User: This is a 64-residue minibinder for NosL, a bacterial accessory protein of nitrous oxide reductase. How does the starting design sit on it?

Target: MIRHGILLSLLLLLAGCGEEAPAARPKAVALNAEALGHYCQMNVLEHEGPKAQIHLAHNPNPVWFSQVRDAVAFTRLPEEPKDYVAIYVSDMDKAESWASPGAENWVEARDAYFVIESTKRGGMGADEAISFGTEQGALAFAASNGGRVVRFDDIPTEYVLAFSESPGENTRQRDTHGGSAHEVEK

Starting design: QEPRLKTSEKYKILGEEAKKEGLEDDYLELKYRLMGLKYELGGDVNVTEKDIKEFVREYKEEKQ

This is the structural model for those sequences.
């Protein structure tokens, strides 16, 4: 009665151990007075506009960014760590104002929509990738401020690594015809 | 030779050097130019404090 049932139970326990892999994704951390921007070394609260935080597996504290474009740059620079466990950006759909993005208004970057090439500058004064929890919010922003809506992985690397002396010298002439949302099928 | 700087230290040094050279208003451009250079050079290249100081000096000469 006991002989073969015990062996099967032991094998199940071994298999179970190997499949307990997915650790819970770290929760977004609220903006706070100790959040120093990774590339600016200033508290991110001293700047307007959307913010970002990147959680790395090897670091108990998030990496903070005063501008969303700088978090995108972090993911593209070969010298930066690649052990991402979460990337959060401000949800500007829920922001009280441009000056007040909200300490707890976070959305995962790959779930967000970004307006690039708008006239609205980031908190450090750069061309920004302005983040929204919904496509509708991003499209409404673009209608008022210019630019185009893209997903996180489609933000051009050259956009976030370049500096233009004039906002109008950005790749605004880039063919928006090919980027039309009408063509995207579900 | 020189110890490998953390990214935060590179940008702190960049900001301090920009201020020393009267280029505080140019910091954003210097920041993105350095990012672009690091992107082109790749992850194994060690960018030292000396390299950052030379980078700022060359920028200043270019803008004159």
């Amino acid at each position: 009665m006991i002989r073969h049932g015990i062996l099967l139970s032991l094998l199940l326990l071994l298999a179970g151990c190997g499949e307990e892999a997915p650790a819970a994704r770290p929760k977004a951390v609220a903006l706070n007075a100790e959040a120093l921007g990774h590339y600016c070394q200033m508290n991110v609260l001293e700047h307007e506009g959307p913010k970002a935080q990147i959680h790395l597996a090897h670091n108990p504290n998030p990496v903070w960014f005063s501008q969303v474009r700088d978090a995108v740059a972090f993911t593209r620079l070969p010298e930066e760590p690649k052990d991402y466990v979460a990337i959060y950006v401000s949800d500007m759909d829920k922001a009280e104002s441009w000056a007040s993005p909200g300490a707890e208004n976070w959305v995962e970057a790959r779930d967000a929509y970004f307006v690039i090439e708008s006239t609205k500058r980031g908190g450090m004064g750069a061309d920004e990738a302005i983040s929204f929890g919904t496509e509708q919010g991003a499209l409404a922003f673009a209608a008022s401020n210019g630019g185009r809506v893209v997903r996180f992985d489609d933000i051009p690397t050259e956009y976030v690594l370049a500096f233009s002396e004039s906002p109008g010298e950005n790749t605004r002439q880039r063919d928006t015809h090919g980027g039309s949302a009408h063509e995207v099928e579900k | 030779q020189e110890p490998r700087l953390k990214t935060s230290e590179k940008y702190k040094i960049l900001g301090e050097e920009a201020k020393k050279e009267g280029l505080e208003d140019d910091y954003l451009e210097l920041k993105y130019r350095l990012m672009g250079l690091k992107y082109e050079l790749g992850g194994d290249v060690n960018v030292t404090e000396k390299d950052i100081k030379e980078f700022v000096r060359e920028y200043k000469e270019e803008k004159q």

Reply: Two binder helices face the target. On helix 1, Thr7 hydrogen-bonds to target Glu80, Lys10 pairs with target Glu79, and Tyr11 rests against target Tyr39. Helix 2 brings Leu28, Tyr32, Met35 and its own Tyr39 against a largely hydrophobic surface that includes target Leu77, Met124, Leu161 and Phe163. Binder Lys31 and Lys38 form salt bridges with target Asp70 and Glu79, respectively. All structures and changes in binding here are computed predictions, with no measurement to confirm them.

User: What does Tyr32Asp do to the binder?

Reply: The modelled interface deteriorates sharply. Tyr32 hydrogen-bonds to target Gln67, Arg69 and Asp70 while lying against Ala126, Leu161 and Phe163. The mutant has no reliable placement, so its contacts are unknown. Aspartate is probably too short for this site, and target Asp70 may repel it. The start remains the working design.

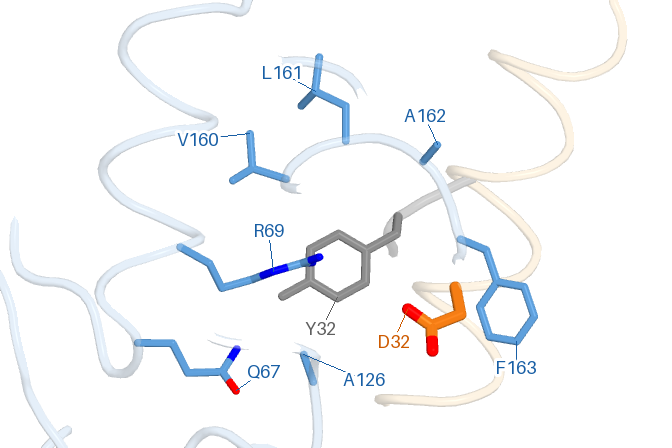
Tyr32Asp, with the old side chain in gray, the new one in orange, and target residues including Gln67, Arg69 and Phe163 in blue. Here and below, any dashes link polar atoms that lie close in one sampled model; the text follows the consensus of the predictions, so the two can differ.

User: And Tyr32His?

Reply: It is also far inferior by the score, and again no dependable pose emerges. Histidine offers a ring and hydrogen bonding, but likely lacks the reach to serve both the polar and hydrophobic neighbors. Tyr32 stays.

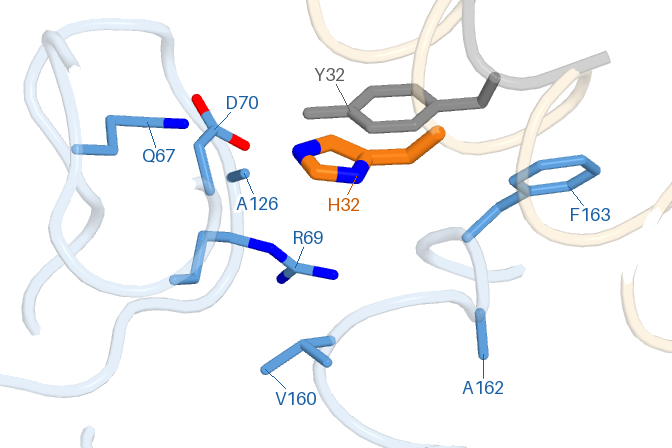
Tyr32His among target residues including Gln67, Arg69, Asp70 and Phe163.

User: How does Glu29Lys fare?

Reply: The modelled interface deteriorates, so the edit is dropped. Glu29, on helix 2, touches target Phe163 and sits near the similarly charged Glu165. Reversing the charge might seem helpful, yet the mutant cannot be placed with confidence, and the contacts do not explain why.

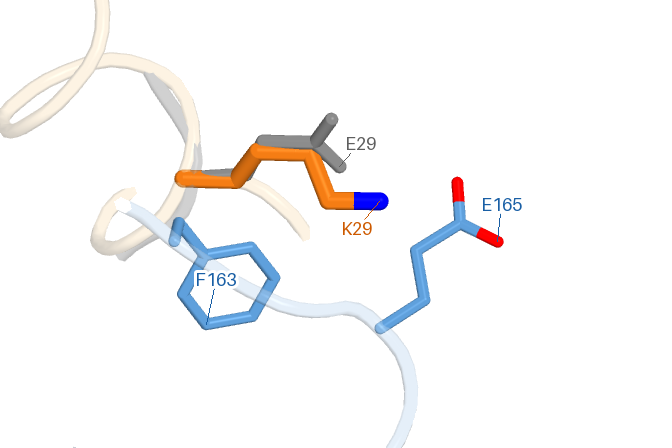
Glu29Lys laid onto the earlier design's pose, beside target Phe163 and Glu165.

User: What about Lys38Leu?

Reply: The modelled interface improves greatly, and this becomes the working design. The salt bridge to target Glu79 disappears, leucine only grazes Pro78 and Glu79, and binder Thr7 loses its contact with target Tyr39. None of that accounts for the gain. Leucine may stabilize helix 2, or cost less to shield from water than a charged lysine.

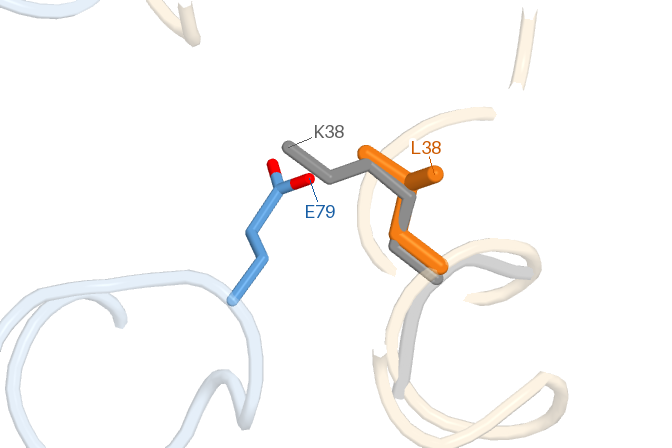
Lys38Leu next to target Glu79.

User: What happens with Leu28Val + Lys31Arg?

Reply: The score is essentially unchanged, and neither edit is kept. Valine retains leucine's contacts with target Met124 and Phe163 but not Gly125 and Ala126. Arginine preserves the salt bridge to target Asp70 and leans on Tyr39. Each edit may be tolerated, or their effects may cancel.

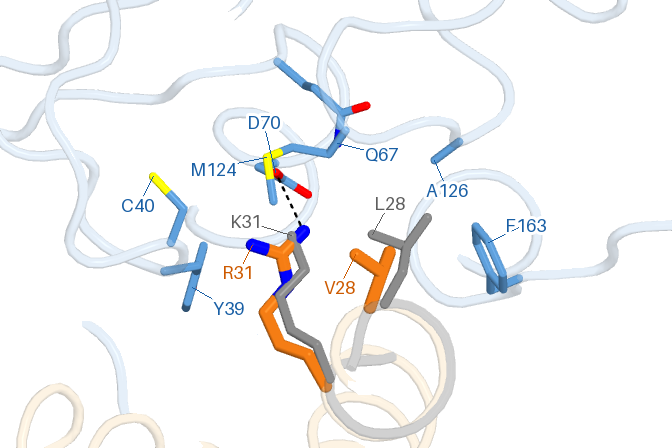
Leu28Val + Lys31Arg with target residues including Tyr39, Asp70, Met124 and Phe163.

User: And Tyr11Val + Leu38Lys?

Reply: This mutant is far inferior by the score and is set aside. It has no trustworthy pose. It removes the ring resting on target Tyr39 and restores the less favorable lysine at binder position 38. The starting design has a defined pose with that same lysine, which suggests that the small, branched valine adds harm of its own.

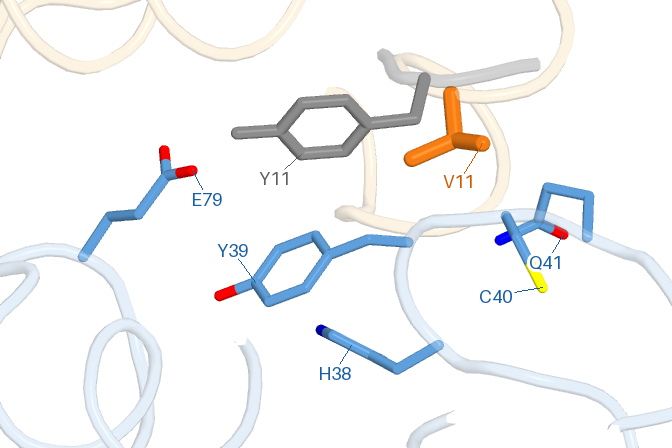
Tyr11Val laid onto the earlier design's pose, near target His38, Tyr39, Cys40, Gln41 and Glu79.

User: What does Glu29Phe give?

Reply: A modelled interface that deteriorates, so Glu29 stays. Phenylalanine keeps the contact with target Phe163 and adds Glu165 and Ser166, but binder Tyr32 loses touch with target Leu161. The bulky ring may disturb its neighbor's fit. Neither lysine nor phenylalanine gains from removing the negative charge here.

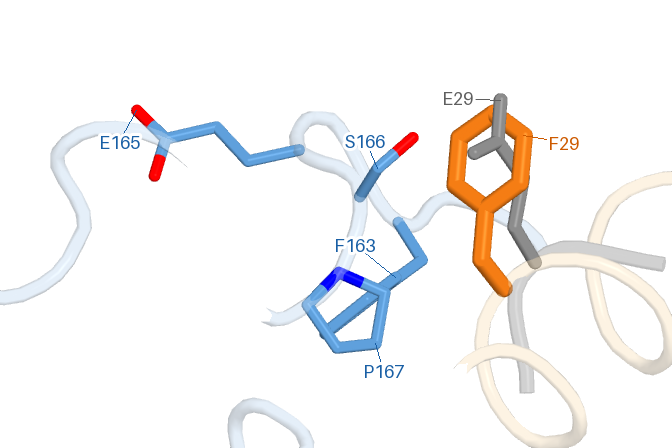
Glu29Phe beside target Phe163, Glu165, Ser166 and Pro167.

User: How about Leu28Glu?

Reply: It is far superior by the score and joins Leu38 in the working design. Glutamate still lies against target Met124 and Phe163, gives up Gly125 and Ala126, and comes close to the negative Asp70. Elsewhere, binder Thr7 gains a contact with target Glu79. These changes do not readily explain so large a gain. Perhaps glutamate's carbon stem supplies enough packing while its tip suits the polar surroundings.

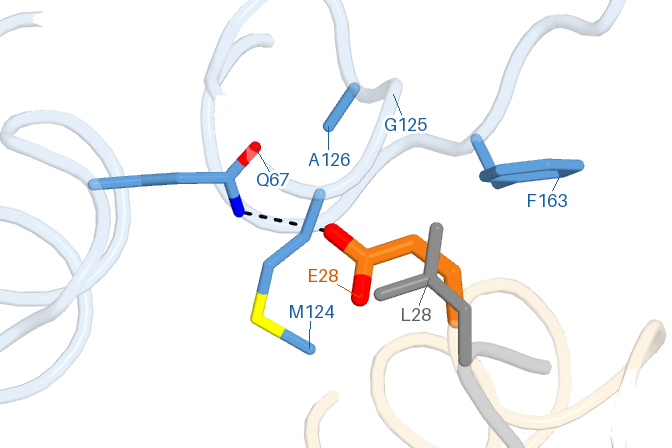
Leu28Glu with target Gln67, Met124, Gly125, Ala126 and Phe163.

User: What comes of Met35Phe + Leu38Arg?

Reply: The modelled interface deteriorates, and both edits are discarded. In the working design, Met35 nestles among target Tyr39, Leu77 and Leu161, and Leu38 brushes Pro78 and Glu79. The mutant sits differently, with neither new residue in lasting contact with the target. A rigid ring may not fit where flexible methionine does, though arginine could also be responsible.

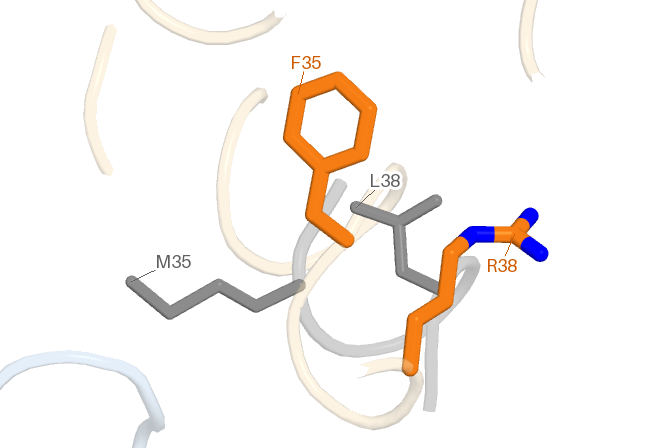
Met35Phe + Leu38Arg, with the old binder laid onto the new pose and no target residue close enough to draw.

User: And Tyr39Phe on the binder?

Reply: It is inferior by the score, so tyrosine remains. Both rings lie against target Thr157 and Leu161, leaving no lost contact to blame. The missing hydroxyl may matter for how the ring meets water or nearby polar groups.

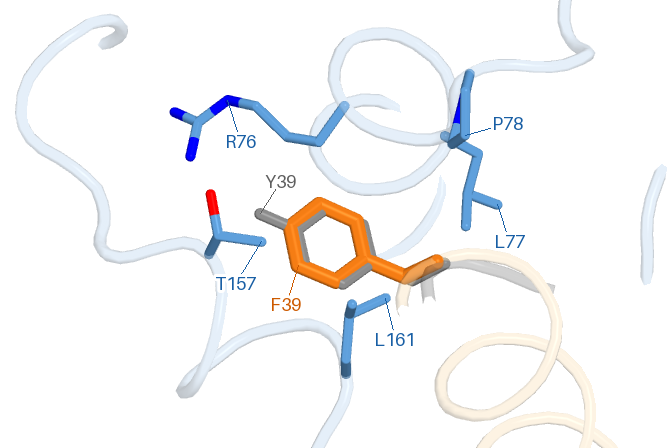
Binder Tyr39Phe near target Arg76, Leu77, Pro78, Thr157 and Leu161.

User: What is the effect of Lys12Leu?

Reply: The modelled interface holds about level, and the edit is not carried forward. Either side chain at this helix 1 position only skims target Gln41, so exchanging charge for hydrophobicity probably has little to act on.

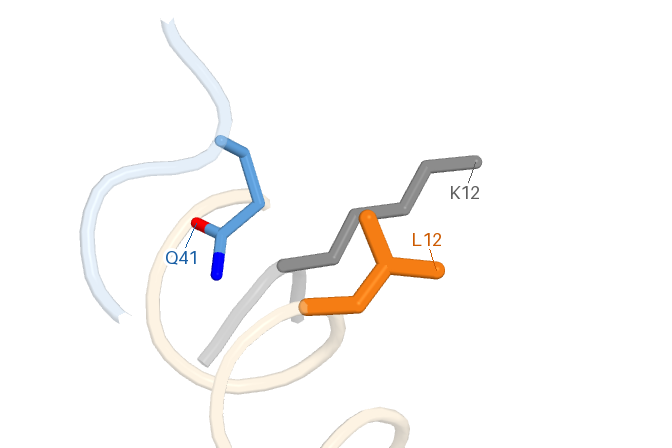
Lys12Leu beside target Gln41.

User: How does Thr7Asn compare?

Reply: By the score it is inferior, and Thr7 is retained. Asparagine keeps threonine's contacts with target Glu79 and Glu80, including the hydrogen bond to Glu80, and adds one to the Glu79 backbone. The contacts thus leave the decline unexplained. An extra hydrogen bond may not repay the cost of ordering an amide and stripping its water.

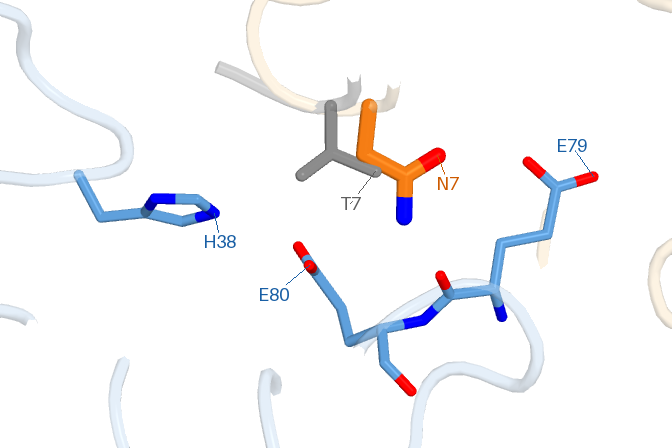
Thr7Asn with target His38, Glu79 and Glu80.

User: What about Leu41His?

Reply: The modelled interface deteriorates, so leucine stays. Neither residue at this helix 2 position touches the target consistently. Any cause is probably indirect, such as histidine supporting the helix less well.

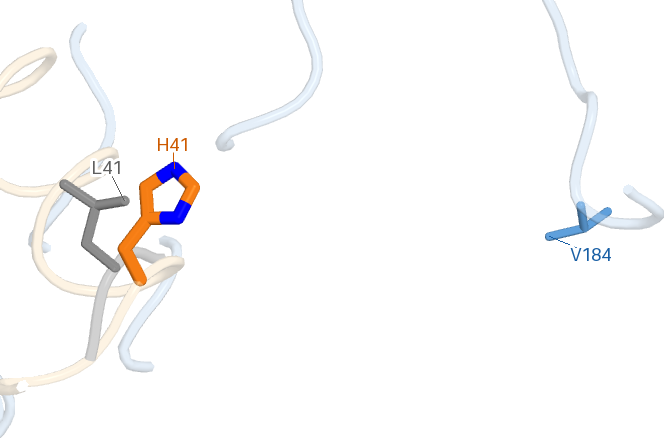
Leu41His with target Val184.

User: And Tyr11Phe + Gly15Lys?

Reply: The modelled interface improves, and both edits enter the working design. Phenylalanine rests on target Tyr39 as tyrosine does. Where glycine has no stable contact, Lys15 reaches from helix 1 to hydrogen-bond with the target Cys40 backbone and lie along Met42. Binder Ser8 also gains a backbone hydrogen bond to target Gln41, while binder Tyr27 and Leu38 settle against target Cys40 and Glu79, respectively. Lysine's long stem and amino tip suit this loop, but the two edits cannot be credited separately.

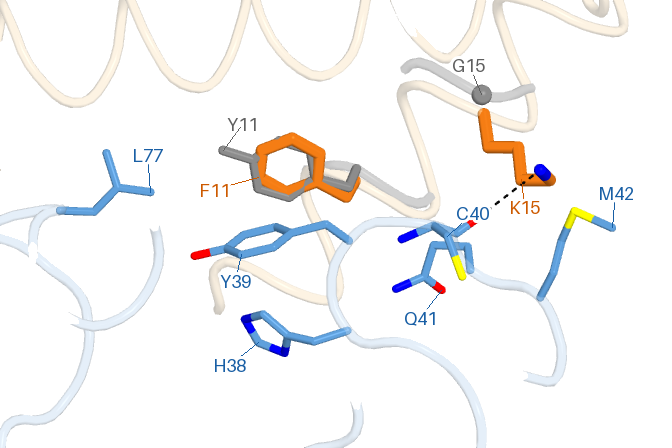
Tyr11Phe + Gly15Lys with target residues including Tyr39, Cys40, Gln41 and Met42.

User: What does binder Tyr39Leu do?

Reply: It scores about the same, and the working design keeps tyrosine. Leucine holds on to target Leu161 and trades Leu77 and Thr157 for Pro78, while binder Met35 gains target Ala73. A ring thus seems dispensable. Leucine may compensate by packing differently, which phenylalanine does not do in the earlier background.

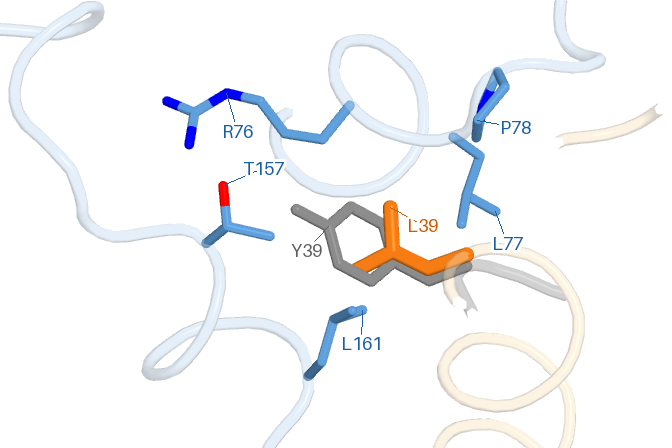
Binder Tyr39Leu near target Arg76, Leu77, Pro78, Thr157 and Leu161.

User: And Met35Val?

Reply: This mutant is inferior by the score and is not kept. Methionine spans target Tyr39 and Leu161, whereas valine meets only Leu77, and binder Lys15 loses its hydrogen bond to target Cys40. Valine is probably too short for the gap, and is also less suited to a helix.

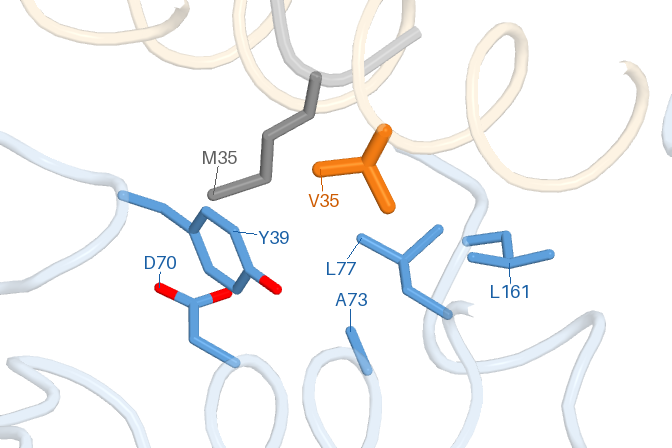
Met35Val among target Tyr39, Asp70, Ala73, Leu77 and Leu161.

User: Which design ranks best overall?

Reply: The one carrying Tyr11Phe + Gly15Lys + Leu28Glu + Lys38Leu. It is far superior to the start by the score, and its interface is predicted with confidence.

Final design: QEPRLKTSEKFKILKEEAKKEGLEDDYEELKYRLMGLLYELGGDVNVTEKDIKEFVREYKEEKQ

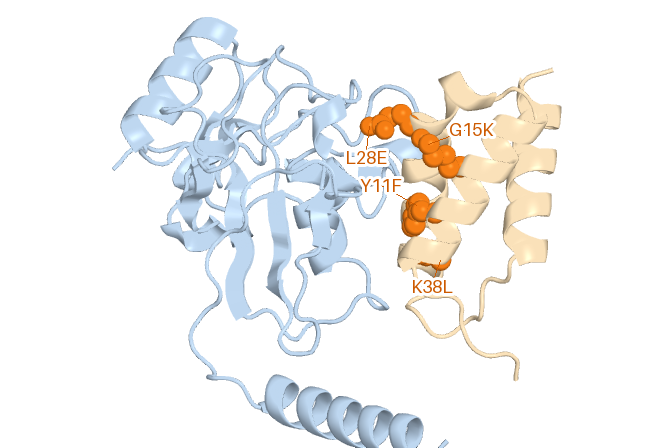
The whole final complex, with the target in pale blue, the binder in pale orange, and side chains that differ from the start as orange spheres.

User: What does this target want from a binder?

Reply: On helix 2, the predictions favor Tyr32 as an anchor, hydrogen-bonding to target Gln67, Arg69 and Asp70 while its ring meets Phe163. Around it they favor a long, flexible Met35, a positive residue at 31 facing target Asp70, and glutamates at 28 and 29. In the final model, Glu28 hydrogen-bonds to target Gln67. Leucine is preferred to lysine at binder position 38, and position 39 accepts tyrosine or leucine.

On helix 1, they favor Thr7 beside target Glu80 and an aromatic ring at 11 against target Tyr39, best as Phe11 together with Lys15 reaching the target Cys40 backbone.

They argue against shortening binder residues 32 or 35, and against lysine or phenylalanine at 29, phenylalanine at 39, asparagine at 7 and histidine at 41. On this surface, an added hydrogen bond or an apparently better charge match is not enough to expect tighter binding.